User: I have a bacterial transcriptional regulator as the target and an 86-residue minibinder as the starting design. How does the binder sit, and what should I keep in mind about the evidence?
Target sequence: MANEICPVRDVIARISDKWSILSIYALGAYGKLRFSELIHKIDGISHRMLTVTLRNLEGDGYIKRTVYAEVPPRVDYELTELGRSLMQELSGIIGWAEKNGKEILAFRNKK
Starting design: SSAIISLAKYFAYEAKRLAEEMDLSDDEELQLASDAYDVIEELEEVVEKAKKGEDEEELAKELRKLIQQYLEIREFFREVRARKAQ

Expert: The binder lies mainly along its second helix, with its third helix alongside. In helix 2, the binder's Leu30 rests against the target's Val67 and Pro73, and Tyr37 covers Pro72 and Pro73. Gln31 hydrogen-bonds to Arg65 and Tyr77, while the side chain of Ser34 hydrogen-bonds to the backbone of Pro73 and Val75. Acidic residues face much of the rest: Asp27 pairs with Arg65, Glu28 with Arg55 and Asp38 with Arg34, while Asp35 hydrogen-bonds to His47 and Glu42 to His40. From helix 3, Glu72 reaches the backbone of His47, Phe76 lies against His47, Arg48 and Thr51, and Glu79 forms a salt bridge with Arg48. Just before helix 2, Leu24 touches Pro73. Structures and outcomes here are all computed; no experiment has tested any of these effects.

User: Start with helix 1 of the binder. What does Ala3Glu do?

Expert: Predicted binding is improved, so this replacement is carried forward into the working design. The contacts don't say why: neither the original alanine nor the new glutamate holds a steady contact with the target. Any benefit must be indirect, and the model doesn't show its source.

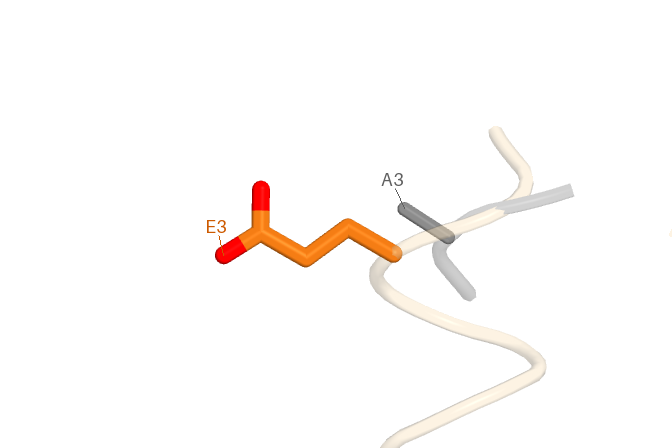
Close-up of Ala3Glu, with the old side chain in gray and the new one in orange; no target residue is close enough to be drawn in blue. Throughout, dashed lines are the polar contacts of just the one model drawn; the description keeps to bonds found in a majority of the models.

User: Next, Asp35Glu in helix 2. It keeps the acid but lengthens the side chain by one carbon.

Expert: This design outperforms its predecessor in silico and becomes the working design. Asp35 leaned on the target's Phe35 and hydrogen-bonded to His47. Glu35 keeps both interactions and also lies against His47. Nearby, Ser34 gives up its hydrogen bonds to the backbone of Pro73 and Val75, so the change has a cost. The longer acid probably suits this spot because it covers more of the histidine while keeping its polar contact.

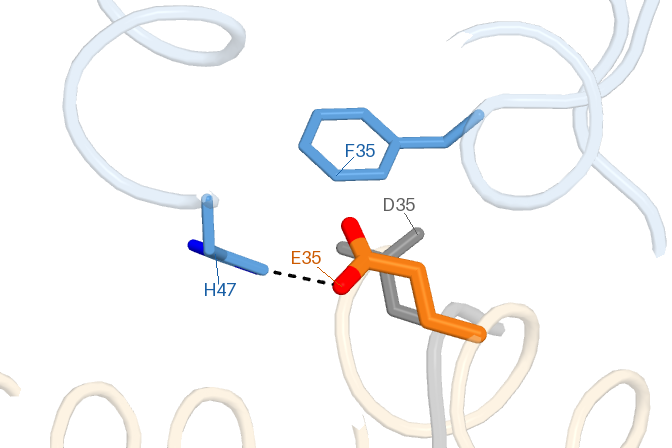
Close-up of Asp35Glu beside the target's Phe35 and His47.

User: What about Ser34Ala, one position earlier? That removes a hydroxyl group.

Expert: Predicted affinity is about the same, and the working design stays as it was. Ser34 had been resting against the target's Pro73 and Arg74; Ala34 rests against Arg74 and Val75. Asp38 loses its hydrogen bond to Ser36. With Ser34 no longer hydrogen-bonding in the working design, its hydroxyl probably had little left to contribute.

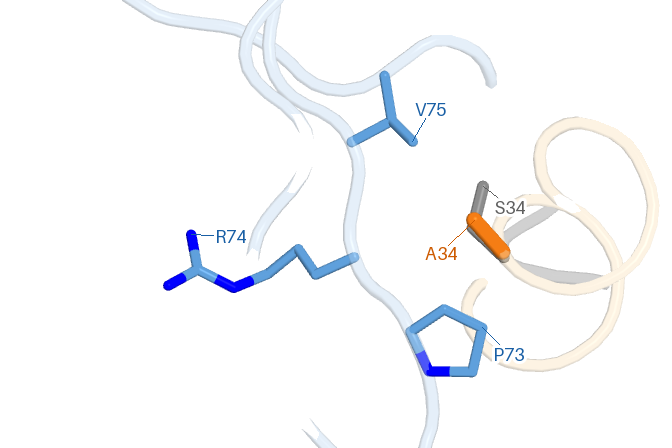
Close-up of Ser34Ala beside the target's Pro73, Arg74 and Val75.

User: Then Asp27Tyr, near the start of helix 2, which trades a small acid for a large aromatic.

Expert: The model rates this design less likely to bind, so the replacement is dropped. Asp27 formed a salt bridge with the target's Arg65. Tyr27 gains plenty of contact, lying against Arg55, Glu58 and Arg65, with a hydrogen bond to Glu58 and another from its own backbone to Arg65. But the salt bridge is gone, and Gln31 loses its hydrogen bond to Arg65. A likely reason is that the added surface doesn't repay the lost charge pairing.

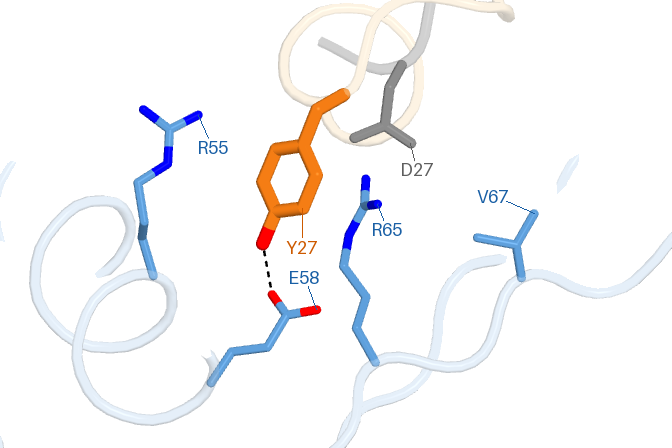
Close-up of Asp27Tyr beside the target's Arg55, Glu58, Arg65 and Val67.

User: Back to position 34, this time with Ser34Val, a bulkier nonpolar side chain.

Expert: Predicted binding is essentially unchanged, and the working design stands. Val34 touches the target's Phe35 and Pro73, but the binder settles somewhat differently. Gln31 moves from Tyr77 to Thr51, Glu35 loses its hydrogen bond to His47, and Asp38 loses its salt bridge with Arg34. The new nonpolar contact may be offsetting those polar losses.

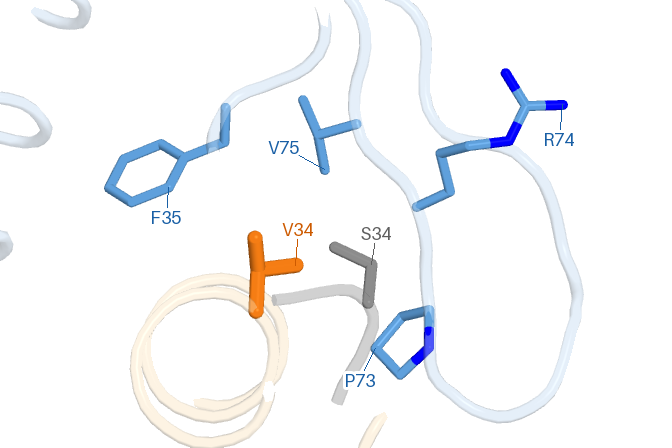
Close-up of Ser34Val beside the target's Phe35, Pro73, Arg74 and Val75.

User: Now Asp38Asn, farther along helix 2. The size hardly changes, but the negative charge goes.

Expert: This design underperforms badly in silico and is not kept. Asp38 had a salt bridge with the target's Arg34 and a hydrogen bond to Ser36. With asparagine there, the model can't place the binder dependably, so no new contacts can be read. Because the two side chains are so alike in size, the missing charge opposite Arg34 is the likeliest cause.

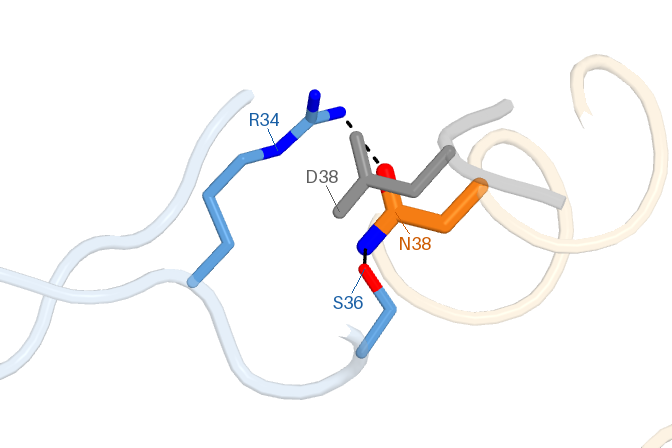
Close-up of Asp38Asn beside the target's Arg34 and Ser36.

User: Moving to helix 3, how does Gln69Leu fare? It swaps a polar side chain for a greasy one.

Expert: It is more likely to bind, by the model, and leucine enters the working design. Both Gln69 and Leu69 rest against the target's Ile39. The side chain of Glu72 loses its hydrogen bond to the backbone of His47, yet the prediction still rises. Leucine is probably the better partner for isoleucine, since neither has polar groups to satisfy.

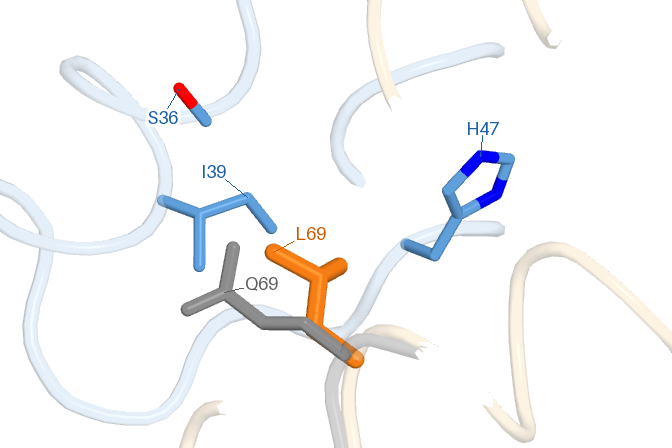
Close-up of Gln69Leu beside the target's Ser36, Ile39 and His47.

User: Could position 38 take Asp38Thr, which is uncharged but can still hydrogen-bond?

Expert: Predicted affinity decreases, and aspartate stays. Asp38 was paired with the target's Arg34; Thr38 touches Ser36 instead, and Glu42 loses its hydrogen bond to Ser36. As with asparagine, the likely problem is that nothing at this position now answers the arginine's positive charge.

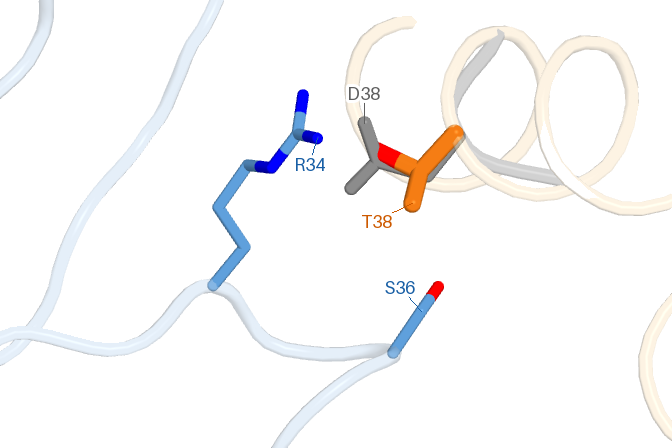
Close-up of Asp38Thr beside the target's Arg34 and Ser36.

User: And Glu79Met, toward the end of helix 3? Methionine is similar in length but has no charge.

Expert: Predicted binding is reduced, so the working design keeps its glutamate. Glu79 forms a salt bridge with the target's Arg48, whereas Met79 only grazes that residue. The similar length suggests that charge, rather than reach, is what the position supplies.

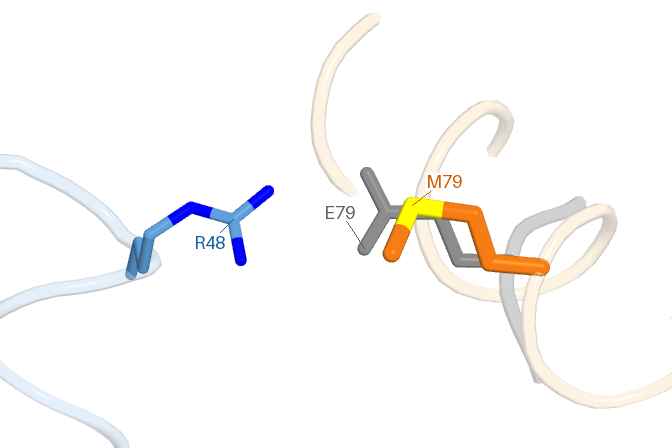
Close-up of Glu79Met beside the target's Arg48.

User: Phe76Ile, also in helix 3, replaces an aromatic ring with a smaller, branched side chain. What happens?

Expert: This design underperforms the working design in silico, and phenylalanine remains. Both side chains lie against the target's His47, and the binder's Glu35 even gains contact with that histidine. The contact list therefore doesn't account for the drop. One possible reason is that isoleucine lacks the broad, flat ring that phenylalanine offers to His47.

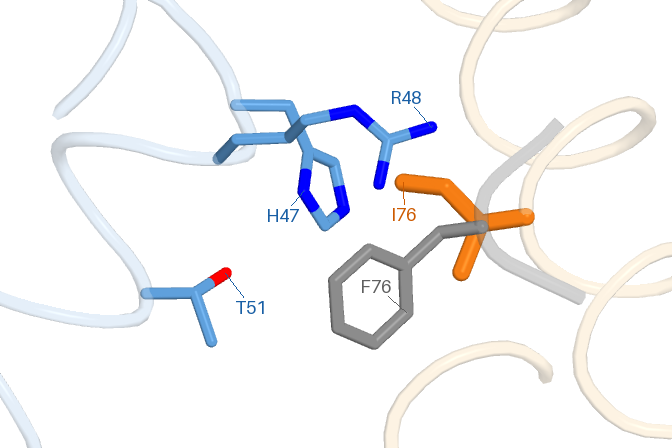
Close-up of Phe76Ile beside the target's His47, Arg48 and Thr51.

User: Here are two replacements together in helix 2: Glu35Leu and Glu41Met. Both remove an acid.

Expert: Predicted affinity falls sharply, and neither replacement is kept. Glu35 had hydrogen-bonded to the target's His47 and leaned on Phe35; Leu35 keeps only nonpolar contact with His47. Glu41 had a salt bridge with Arg34, and Met41 has no steady contact. The binder also sits differently. Losing two acids beside a histidine and an arginine is a plausible cause, but the pair can't show which loss matters more.

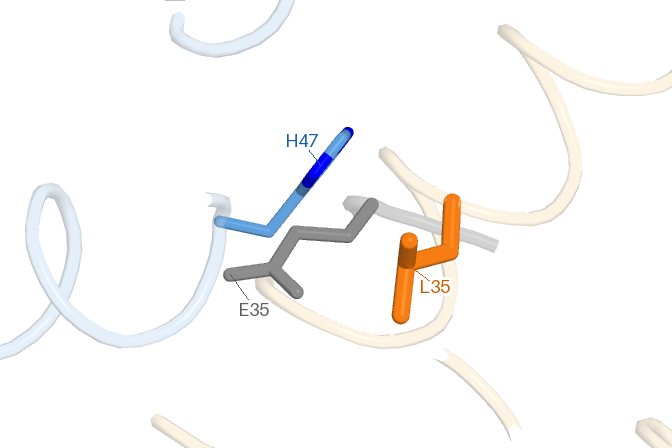
Close-up of Glu35Leu beside the target's His47, with the old binder laid onto the new pose.

User: Suppose Ser34Ala returns, now together with Leu66Ile in helix 3.

Expert: Predicted binding is improved, and both replacements join the working design. Ala34 keeps the contacts Ser34 had with the target's Pro73, Arg74 and Val75. At position 66, leucine and isoleucine alike only brush His40. The contacts thus offer no clear explanation. Ser34Ala alone made little difference in an earlier background, before Leu69 was present, so the gain could come from Ile66, from the combination or from the changed background.

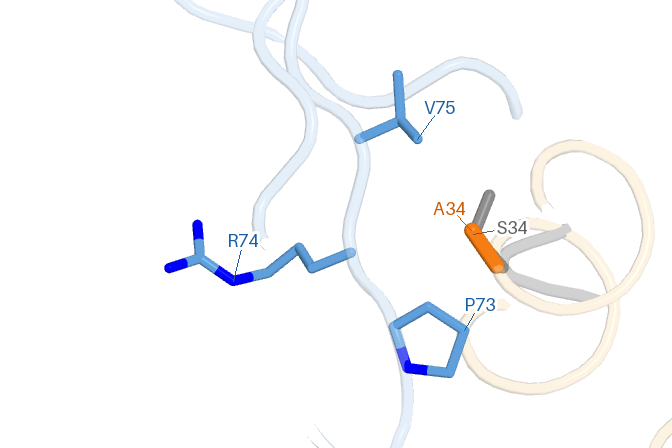
Close-up of Ser34Ala beside the target's Pro73, Arg74 and Val75.

User: What about Glu42Asn in helix 2 paired with Glu79Val in helix 3?

Expert: The model finds this design less likely to bind, and both glutamates stay. Glu42 hydrogen-bonds to the target's Ser36 and His40, while Asn42 makes only slight contact with them. Val79 loses the salt bridge with Arg48 and touches nothing steadily. Losing the charge at position 79 probably contributes, since Glu79Met also lowered the prediction; the share due to Asn42 is unresolved.

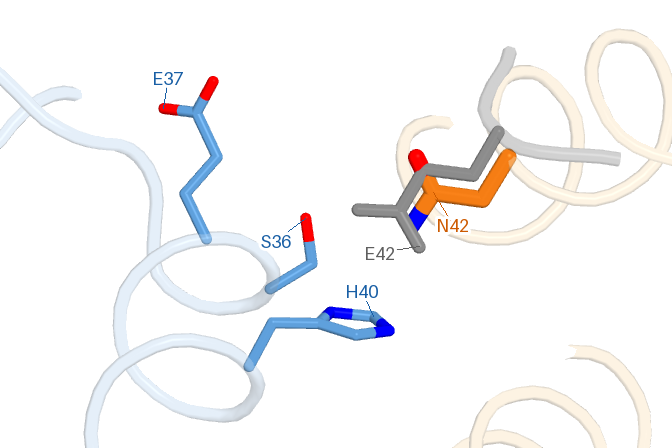
Close-up of Glu42Asn beside the target's Ser36, Glu37 and His40.

User: Next is Gln31Asp in helix 2 with Phe76Ile in helix 3. The aspartate is shorter than glutamine and charged.

Expert: Predicted affinity decreases, so the working design is unchanged. Gln31 hydrogen-bonds to the target's Arg65 and Tyr77 and lies against Val75. Asp31 gains a salt bridge with Arg65 but gives up the other two partners. Ile76 touches His47 and Arg48, and Glu75 gains a salt bridge with Arg48. Because Phe76Ile also fell short alone, losing the aromatic ring may be part of the cause; whether Asp31 helps or hurts is unclear.

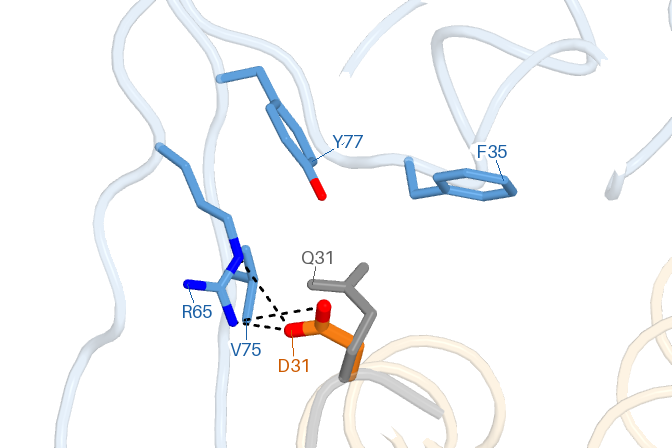
Close-up of Gln31Asp beside the target's Phe35, Arg65, Val75 and Tyr77.

User: Try Ala33Gly in helix 2 with Glu79Gln in helix 3. Glutamine nearly matches glutamate in shape.

Expert: This pair does far worse in silico and is set aside. Gln79 loses the salt bridge and merely skims the target's Arg48, which again points to the value of a negative charge there. At position 33, alanine and glycine both have only marginal contact with Pro73. Glycine tends to loosen helices, so it may add to the damage, but the two effects can't be separated.

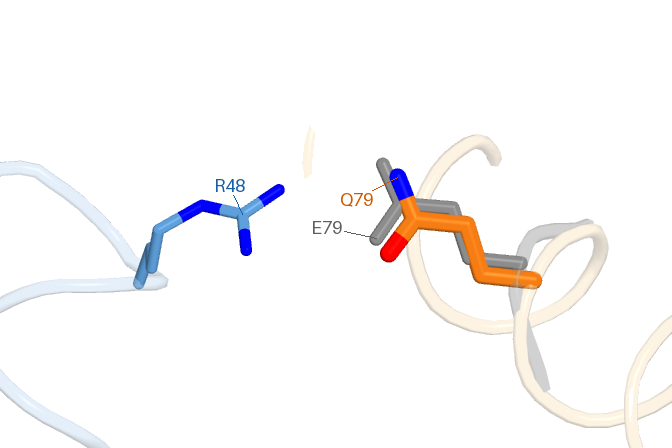
Close-up of Glu79Gln beside the target's Arg48.

User: How do two large aromatics do, Glu35Tyr in helix 2 and Glu79Trp in helix 3?

Expert: Predicted binding is greatly reduced, and the working design keeps both acids. Glu35 had touched the target's Phe35 and His47 and hydrogen-bonded to the histidine; Glu79 had paired with Arg48. With the aromatics in place, the model offers no trustworthy arrangement, so their contacts can't be judged. Losing two acidic partners while adding bulk is a reasonable suspicion, though neither replacement can be blamed individually.

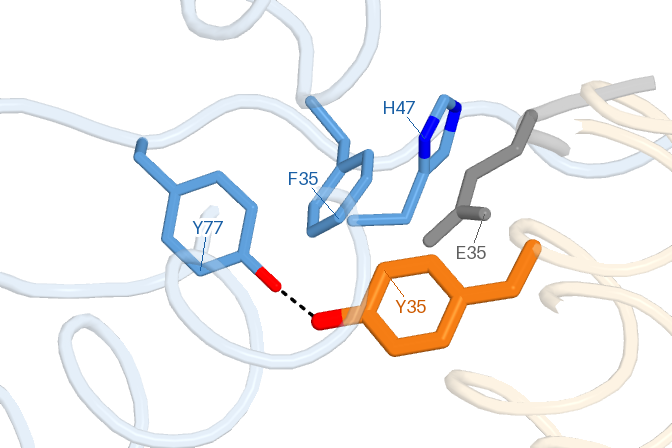
Close-up of Glu35Tyr beside the target's Phe35, His47 and Tyr77.

User: A milder pair, then: Leu24Val in the loop before helix 2 and Glu72Gln in helix 3.

Expert: Predicted affinity barely moves, and the working design stays as it was. Val24 has weaker contact with the target's Pro73 than Leu24 did, as might be expected from a shorter side chain. Gln72 still rests against His47, and its side chain gains a hydrogen bond to that residue's backbone. The small loss and small gain may cancel, although the pair can't prove it.

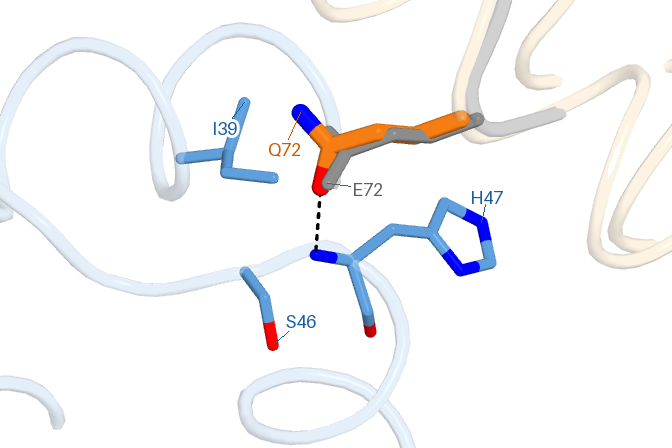
Close-up of Glu72Gln beside the target's Ile39, Ser46 and His47.

User: Returning to position 38, what if the charge is reversed with Asp38Lys?

Expert: This design is less likely to bind, by the model, so aspartate is retained. Lys38 finds a new salt bridge with the target's Glu37, but it gives up the one with Arg34 while still lying against that arginine. Glu41 loses its own salt bridge with Arg34 too. Placing like charges together probably costs more than the new pairing returns.

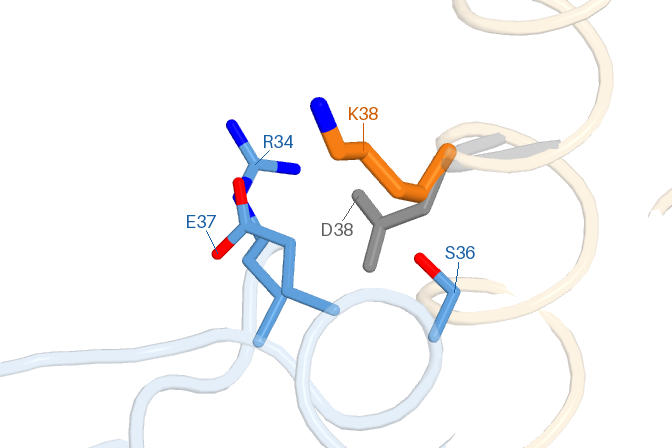
Close-up of Asp38Lys beside the target's Arg34, Ser36 and Glu37.

User: And Leu30Asn in helix 2, which puts a polar group where there was a greasy one?

Expert: Predicted binding drops steeply, and leucine stays. Leu30 rests against the target's Val67 and Pro73, while Asn30 scarcely meets either. Asparagine is smaller and polar, so it is probably a poor filler for a nonpolar patch.

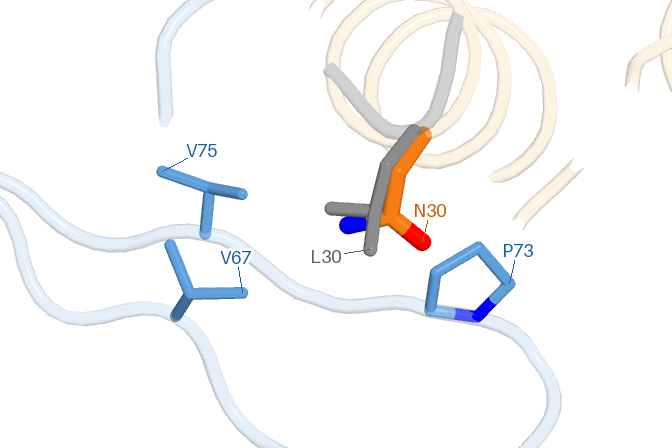
Close-up of Leu30Asn beside the target's Val67, Pro73 and Val75.

User: Which design stands at the end, and how does it compare with the start?

Expert: The overall best combines Ala3Glu, Ser34Ala, Asp35Glu, Leu66Ile and Gln69Leu. Its predicted binding is far better than the starting design's, and the model is confident in its interface.
Final design: SSEIISLAKYFAYEAKRLAEEMDLSDDEELQLAAEAYDVIEELEEVVEKAKKGEDEEELAKELRKIIQLYLEIREFFREVRARKAQ

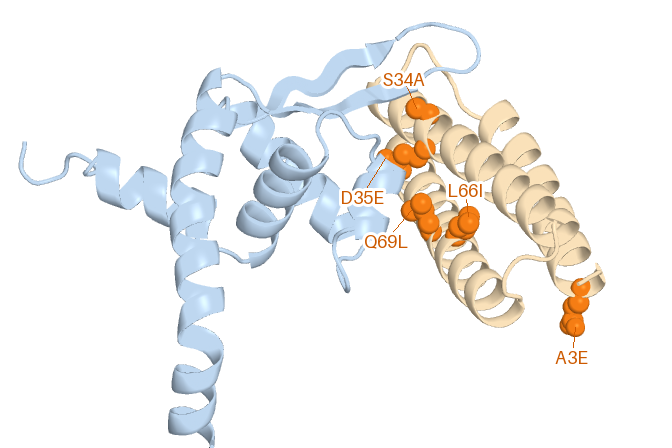
The whole final complex, with the target in pale blue, the binder in pale orange and the side chains that differ from the start as orange spheres.

User: So what does this target want from a binder?

Expert: The predictions favor a nonpolar core ringed by well-placed acids. In the binder's helix 2, keep leucine at position 30 for the target's Val67 and Pro73. Tyr37 covers Pro72 and Pro73, though no replacement tests it. Position 34 wants something small or modest: serine, alanine and valine score alike when changed alone, and alanine is in the final design.

Acids matter most opposite the target's basic residues. Keep Asp38 facing Arg34, since asparagine, threonine and lysine all lower the prediction. Keep Glu79 facing Arg48: methionine alone does worse, as do the pairs containing valine, glutamine or tryptophan. At position 35, glutamate beats aspartate beside Phe35 and His47, while leucine and tyrosine appear only in pairs that do far worse. Glu41 and Glu42 also make polar contacts, but their individual worth is unresolved.

In helix 3, favor phenylalanine at position 76 against His47 and leucine at position 69 against Ile39. Gln31 reaches Arg65, Tyr77 and Val75 at once, though aspartate there was tried only alongside Phe76Ile. Leu24 and Glu72 seem tolerant of the mild changes tried together. Tyrosine at position 27 is disfavored, but Asp27 is not among the final design's listed contacts, so its role is less certain.

Above all, avoid removing or reversing the charge at position 38, neutralizing position 79, or placing a polar side chain at position 30. Treat Glu3 and Ile66 more cautiously: they accompany predicted gains that the contacts don't explain.